Engineer: The target is a transthyretin/hydroxyisourate hydrolase domain-containing protein.

Target sequence: MKLVVSVMDGTNGQPADGLSVRLEQFGLDGWRRIWKGITGEDGRSGCAVSPGEIDGFSRLTLETDRYFATLGLRPFYSHITVELSGGEPHDRQELSVVLTPHGYVVCGAG

Starting minibinder: GRRYVFIKMGFDPEFFKDERGKVDIDFPDPNRTFEDPSDEELREIIRFFEKLLENVDPKYPDVISFLRHALELLRRL

Modelled complex:
Amino acid sequence: MKLVVSVMDGTNGQPADGLSVRLEQFGLDGWRRIWKGITGEDGRSGCAVSPGEIDGFSRLTLETDRYFATLGLRPFYSHITVELSGGEPHDRQELSVVLTPHGYVVCGAG
Amino acid sequence: GRRYVFIKMGFDPEFFKDERGKVDIDFPDPNRTFEDPSDEELREIIRFFEKLLENVDPKYPDVISFLRHALELLRRL
């Protein structure tokens, strides 16, 4: 399965370039990181995930506090976390995000 | 396939004041998660963002931009 995150900075309508993203899986000893990435100039980052790696409880975290700190801004929230339910993803899962210091919206279809 | 929407907004009443200094908007809980919303639930979320956009003070272009882009995402879902 291919996981893609696409992030727009809603204050100016530009892609959110340089936003750190991590994917974690819940195991016996708690959350374990299985991937990390950074969005590019197009605001996108992605990875290929084996069915066994996402079969269970997973979460995707966008490190928005660091992103806004480099812009000199203090957001209402510290990070965005999306819990991904287990199952058999067949193709591609894409998460679309609009973020500002005032809030965010995440939309996805699986 | 399943759809989902995660919303978090820190609304400041200042964003929605008219020239008289008041807008009475009935805000639902801004920290909402919708796992696999129905089409009607999605339309209600869209209507809520449309109402916010109709009432935002024009001196806050960043809030306007946020609401417009959020609506684009929601309408494509």

Analyst: All structures and binding outcomes here are computed predictions, not laboratory measurements.

Engineer: Does Arg2→Gln in the binder loosen its predicted hold on the target?

Analyst: No, the modelled hold is about the same. Arg2, in a loop, makes a backbone hydrogen bond with target Gly110; Gln2 has no steady contact. The pose shifts, so binder Tyr4 pairs with target Gly110 instead of Gly108, and Phe6 with Gly108 instead of Val106, which may compensate. The starting design remains the running best.

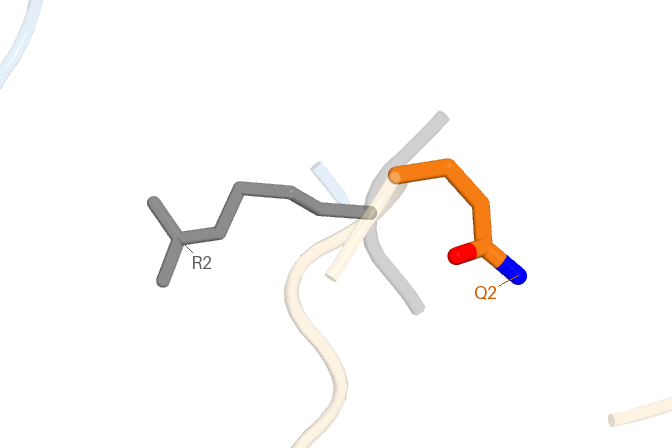
Arg2→Gln, with the old side chain gray and the new one orange; target residues, blue in close-ups, are too distant to appear here. In every panel, a dashed line is a polar contact in that particular model; some don't hold up in repeat predictions, and the text doesn't count them.

Engineer: Should I expect Phe6→Arg + Lys51→Phe + Phe66→Gly to boost binding?

Analyst: Yes, a boost is predicted. On the binder's first strand, Phe6 lies against target Val82 and Val106. Arg6 keeps the backbone bond to Val106, while its long, polar-tipped side chain rests against and hydrogen-bonds to target Tyr104. In the second helix, Gly66 gives up phenylalanine's packing around target Val98 and Val105 but keeps the backbone bond to target Gly10. Position 51, in the first helix, has no steady contact either way. No single change can take the credit, and all three carry forward in the new running best.

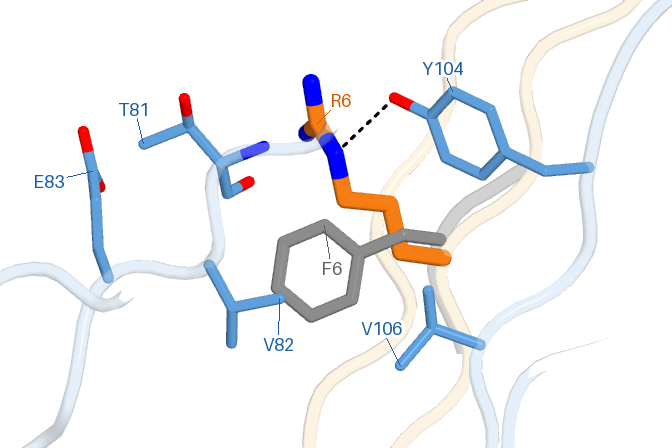
Phe6→Arg beside target Val82, Tyr104 and Val106.

Engineer: Does Ile7→Val improve predicted binding, or is it a liability?

Analyst: It's a major liability in the model. Ile7, on the first strand, packs against target Val105, whereas valine only grazes Val105, Val106 and Cys107. Isoleucine's extra carbon seems necessary to reach this hydrophobic surface.

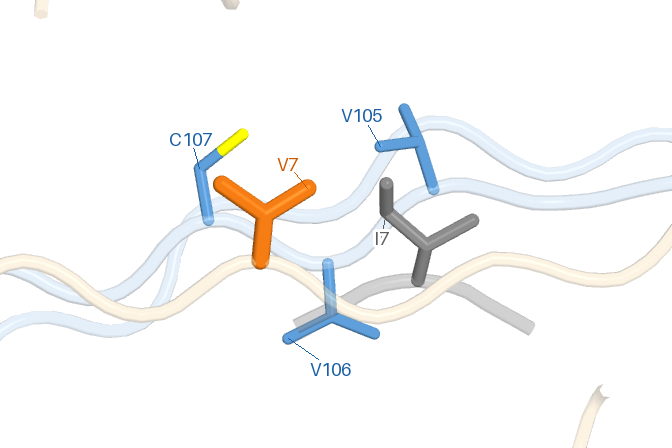
Ile7→Val near target Val105, Val106 and Cys107.

Engineer: Does the Tyr4→Gln + Val5→Ile + Ala70→Pro variant bind less well than the running best?

Analyst: Yes, far less well by prediction, with no reliable pose. Tyr4 normally covers target Val82, Val106 and Gly108, Val5 skims the target, and Ala70 meets target Val105. Losing the aromatic ring or putting proline inside a helix could each be costly, but their effects can't be separated.

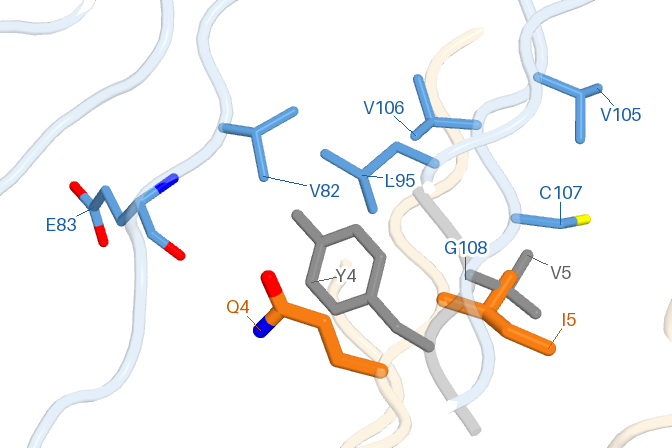
Tyr4→Gln and Val5→Ile near target Val82, Val105, Val106 and Gly108.

Engineer: Does Phe15→Leu reduce the binder's predicted affinity?

Analyst: Yes, sharply. Both residues touch target His102 from a binder loop, and Arg6 and Phe11 even gain contacts. However, binder Asp62 loses its hydrogen bond to His102, and Ser65 and Gly66 lose theirs to target Gly10. The flat ring may help hold this end of the interface in position.

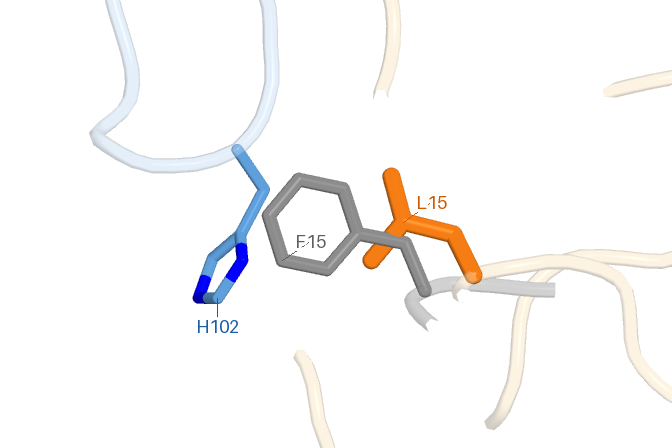
Phe15→Leu beside target His102.

Engineer: Does Leu73→Val weaken the modelled hold?

Analyst: Yes, the predicted hold is much weaker. From the second helix, Leu73 spans target Ser96, Val97, Val98 and Cys107, while valine reaches only Cys107. It is probably too short to cover both target strands.

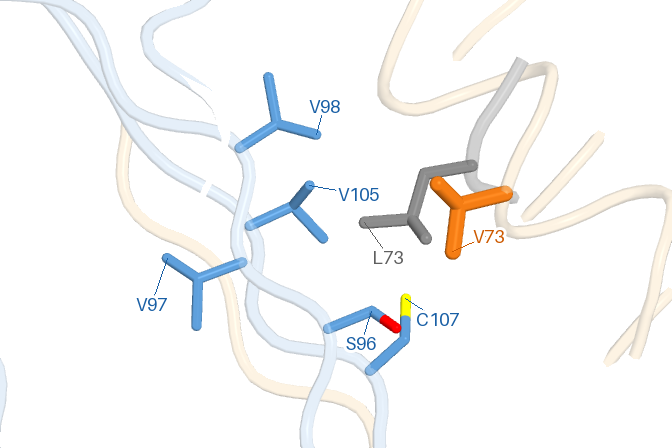
Leu73→Val facing target Ser96, Val97, Val98 and Cys107.

Engineer: Should I expect a boost from Arg2→Asp + Ile7→Tyr + Phe11→Tyr?

Analyst: No, expect a steep decline, with no dependable pose. In the running best, Arg2 pairs with target Gly110, Ile7 meets Val105 and the loop residue Phe11 meets His102. Tyrosine may be too bulky at position 7, though the charge reversal or the new hydroxyl at 11 could also matter.

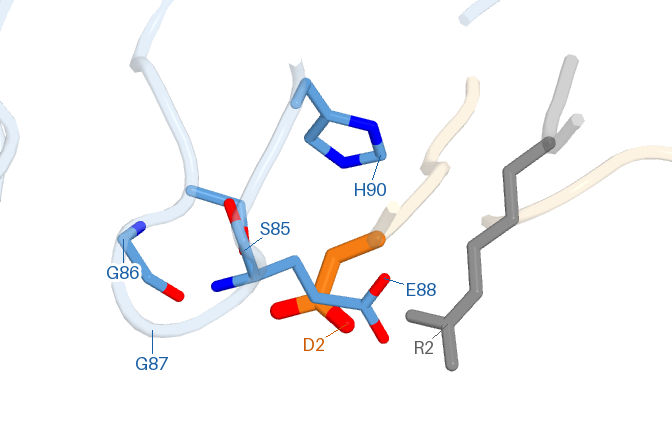
Arg2→Asp near target Ser85, Glu88 and His90.

Engineer: Is Asn31→Gly a help or a liability?

Analyst: A large liability, as predicted. Asn31, on the second strand, has no steady target contact. Gly31 brushes target Tyr104, and binder Arg6 gains a hydrogen bond to the backbone of target Glu83. These contacts don't explain the drop; glycine's flexibility might destabilize the binder's sheet.

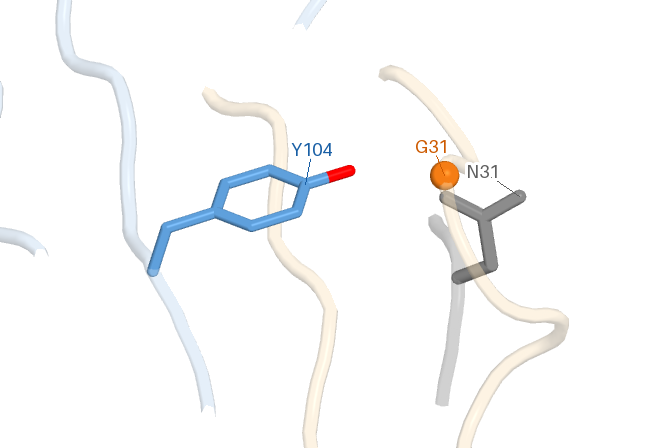
Asn31→Gly near target Tyr104.

Engineer: Does the Arg3→Tyr + Lys8→Leu + Met9→Val variant bind less well than the running best?

Analyst: Yes, it is predicted to be far worse, and its placement is uncertain. All three sit on the first strand. Arg3 and Met9 touch the target only lightly, but Lys8 lies against target Phe76 and Tyr104 and pairs with the Tyr104 backbone. Lysine's long chain may suit those rings better than branched leucine, although this variant doesn't isolate it.

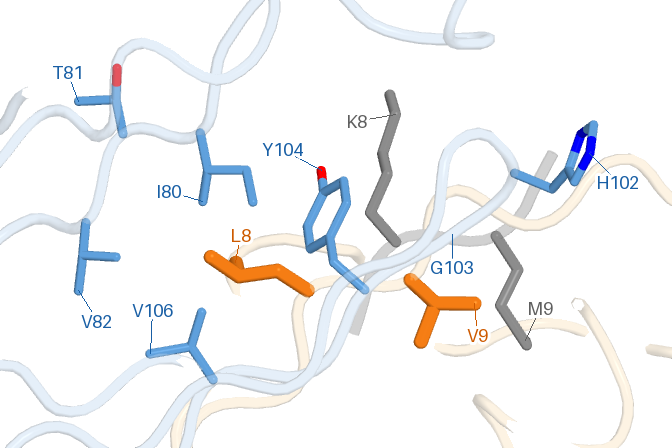
Lys8→Leu and Met9→Val near target Val82, His102, Gly103 and Tyr104.

Engineer: Does Met9→Phe + Ser65→Asn + Gly66→Phe reduce affinity?

Analyst: No, predicted affinity stays about level. Phe66 again packs against target Val98, Thr100, Gly103, Tyr104 and Val105, but without Gly66's backbone bond. Next door in the helix, Asn65 loses serine's hydrogen bonds to target Gly10 and Thr11. Position 9 remains a glancing contact. Gains and losses may cancel, and the running best stands.

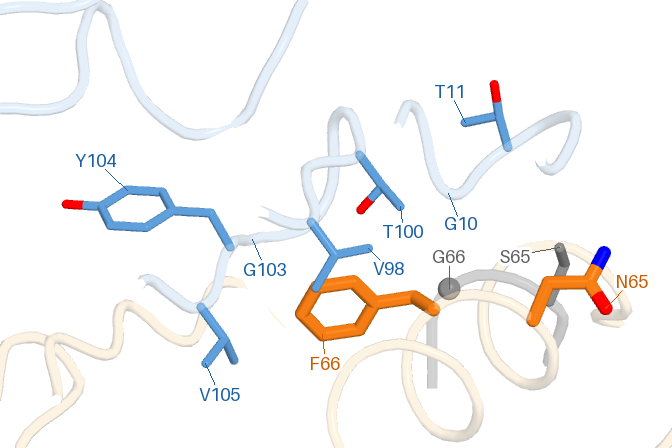
Gly66→Phe and Ser65→Asn near target Gly10, Thr11, Val98 and Val105.

Engineer: Does Phe15→Asn + Ala70→Phe + Leu74→Gly loosen the hold?

Analyst: Yes, greatly in the prediction, which finds no trustworthy pose. Phe15 normally meets target His102, while Ala70 and Leu74 meet Val105. Removing two hydrophobic side chains and putting a ring in alanine's small space could all contribute.

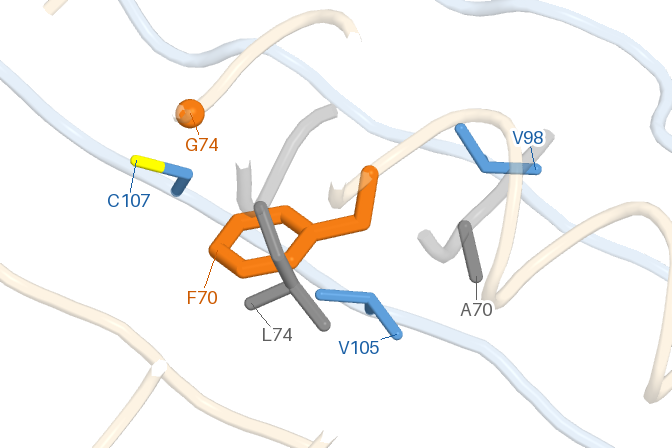
Ala70→Phe and Leu74→Gly near target Val98, Val105 and Cys107.

Engineer: Should I expect Asp29→Pro to boost binding?

Analyst: Yes, a boost is predicted. Neither residue makes steady target contact from this loop, yet binder Arg6 gains packing against target Val106, and Met9 against Gly103. Proline restricts the backbone, so it may steady the loop and indirectly seat the first strand better. Pro29 joins the running best.

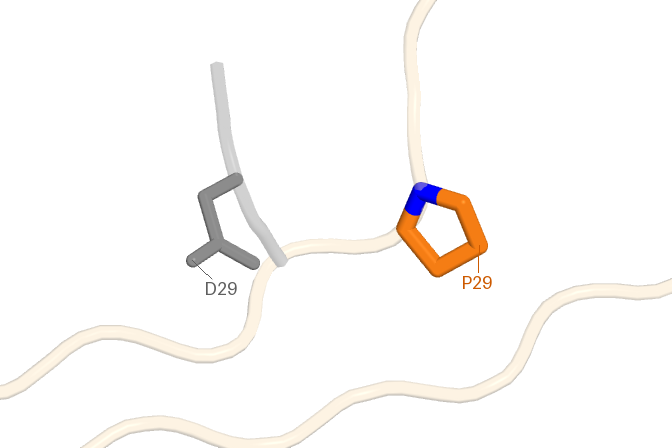
Asp29→Pro, with no target residue near enough to draw.

Engineer: Does Ser65→Asn alone improve binding, or is it a liability?

Analyst: Neither; it's about neutral in the model. Serine hydrogen-bonds to the backbone of target Gly10 and Thr11. Asparagine keeps the bond and packing with Thr11, which apparently suffices here. Ser65 stays.

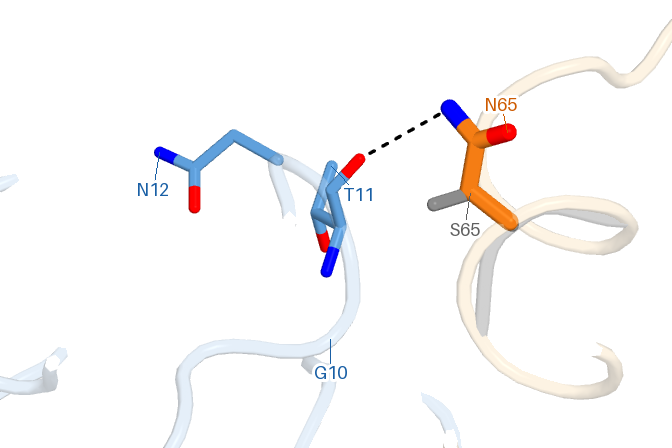
Ser65→Asn beside target Gly10, Thr11 and Asn12.

Engineer: Does the Met9→Phe variant bind less well than the running best?

Analyst: No, about as well by prediction. Met9 rests against target Gly103 and Tyr104. The ring also reaches His102 and Val105, but binder Lys8 loses contact with target Tyr77, possibly offsetting that. Met9 stays.

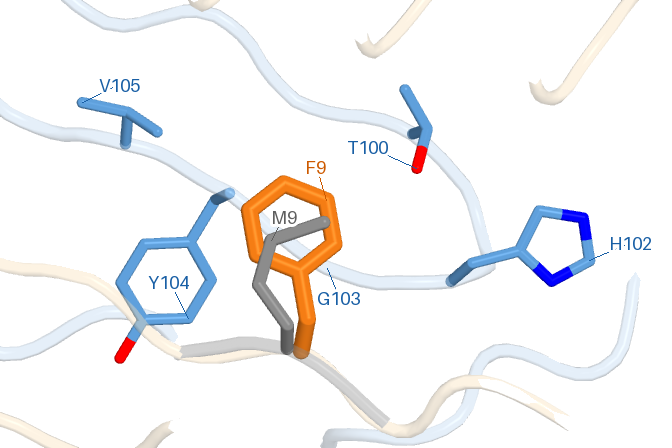
Met9→Phe among target His102, Gly103, Tyr104 and Val105.

Engineer: Does Arg3→Pro reduce affinity?

Analyst: Yes, predicted affinity falls steeply, and no convincing pose emerges. Arg3 only grazes target Gly108 and Ala109, so the backbone is the likelier cause. Proline lacks an amide hydrogen and could distort the strand between Arg2 and Tyr4, both of which pair with the target.

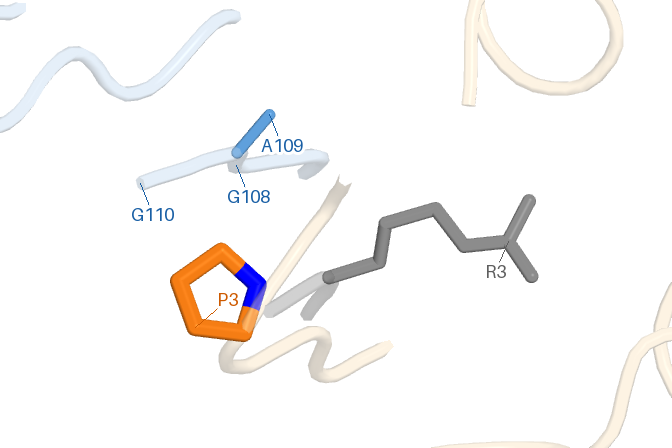
Arg3→Pro near target Gly108, Ala109 and Gly110.

Engineer: Does Leu74→Ala weaken the hold?

Analyst: Yes, the computed hold is far weaker, with no reliable placement. Leu74 reaches from the second helix to target Val105. Alanine suits helices, so the missing hydrophobic bulk is the likelier problem, at the interface or within the binder. That also fits the earlier variant containing Gly74.

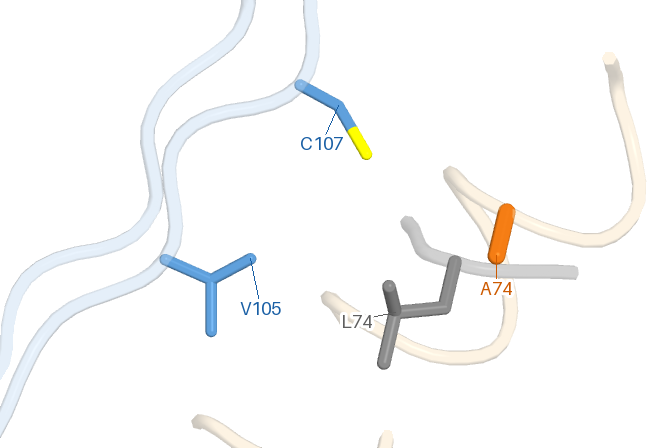
Leu74→Ala near target Val105 and Cys107.

Engineer: Should I expect a boost from Asp12→Glu + Phe16→Ile + His69→Ile?

Analyst: No, expect a large decline. Loop positions 12 and 16 have no steady target contact before or after. In the second helix, Ile69 keeps histidine's packing against target Met8 and Val98, but loses Gly13 and the hydrogen bond to Gly10's backbone. Binder Ser65 also loses its bond to target Thr11. This target loop may need polar partners, though the other changes could disturb the binder's fold.

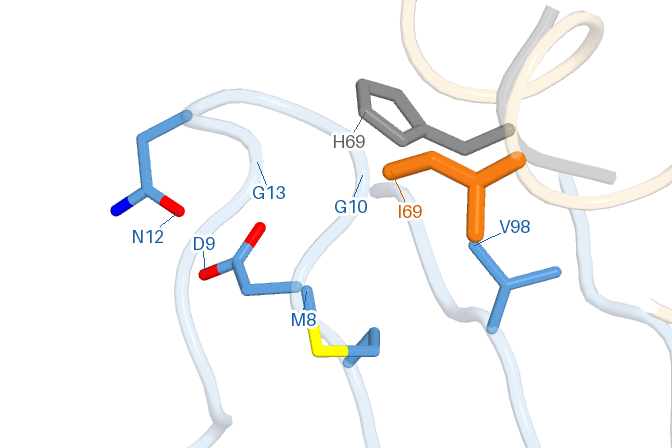
His69→Ile near target Met8, Gly10, Gly13 and Val98.

Engineer: Is Ile7→Val + Asn31→Glu + Ser65→Asn an improvement or a liability?

Analyst: A major predicted liability. Val7 loses target Val105, Glu31 only skims Val82 and Glu83, and Asn65 no longer hydrogen-bonds to the target loop. Binder Arg6 also loses its bond to target Tyr104. Val7 is a plausible cause, given its earlier result alone, but the others may contribute.

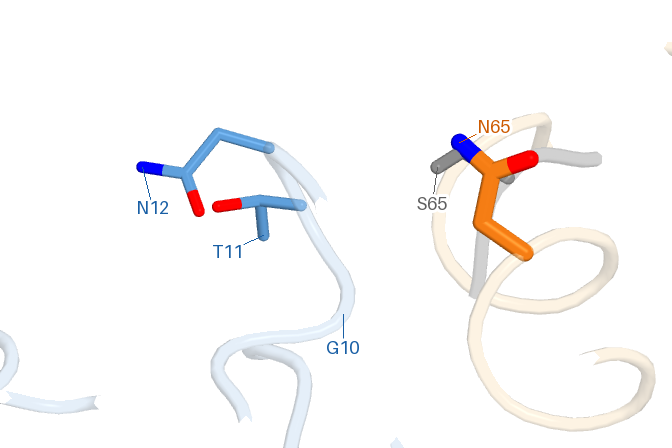
Ser65→Asn near target Gly10, Thr11 and Asn12.

Engineer: Which design is best overall?

Analyst: The one carrying Phe6→Arg + Asp29→Pro + Lys51→Phe + Phe66→Gly. It is predicted to bind far better than the start, with a confidently modelled interface.

Final sequence: GRRYVRIKMGFDPEFFKDERGKVDIDFPPPNRTFEDPSDEELREIIRFFEFLLENVDPKYPDVISGLRHALELLRRL

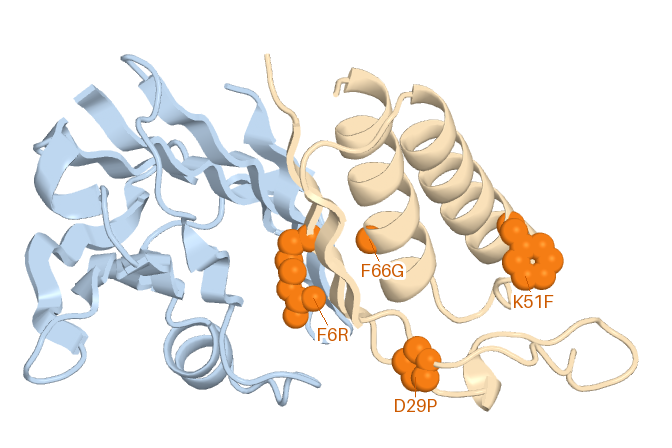
The final complex, with the target pale blue, the binder pale orange and the changed side chains as orange spheres.

Engineer: What does this target want from a binder?

Analyst: The predictions favor a strand that pairs its backbone with the target from His102 to Gly110. The best design has aromatic Tyr4 over target Val82 and Val106, and long Arg6 and Lys8 against Tyr104, though none is tested alone. Hydrophobic reach matters: binder Ile7 and Leu74 against target Val105, and Leu73 across Ser96 to Val98 and Cys107. They also favor the ring of Phe15 at target His102 and, less certainly, polar partners at 65 and 69 for the target's Gly10–Thr11 loop.

Away from the interface, proline is favored at 29. Positions 2, 9 and 65 tolerate some substitution, and good designs carry either glycine or phenylalanine at 66. The predictions argue against shortening side chains 7, 73 or 74, removing the ring at 15, and placing proline at 3 or glycine at 31.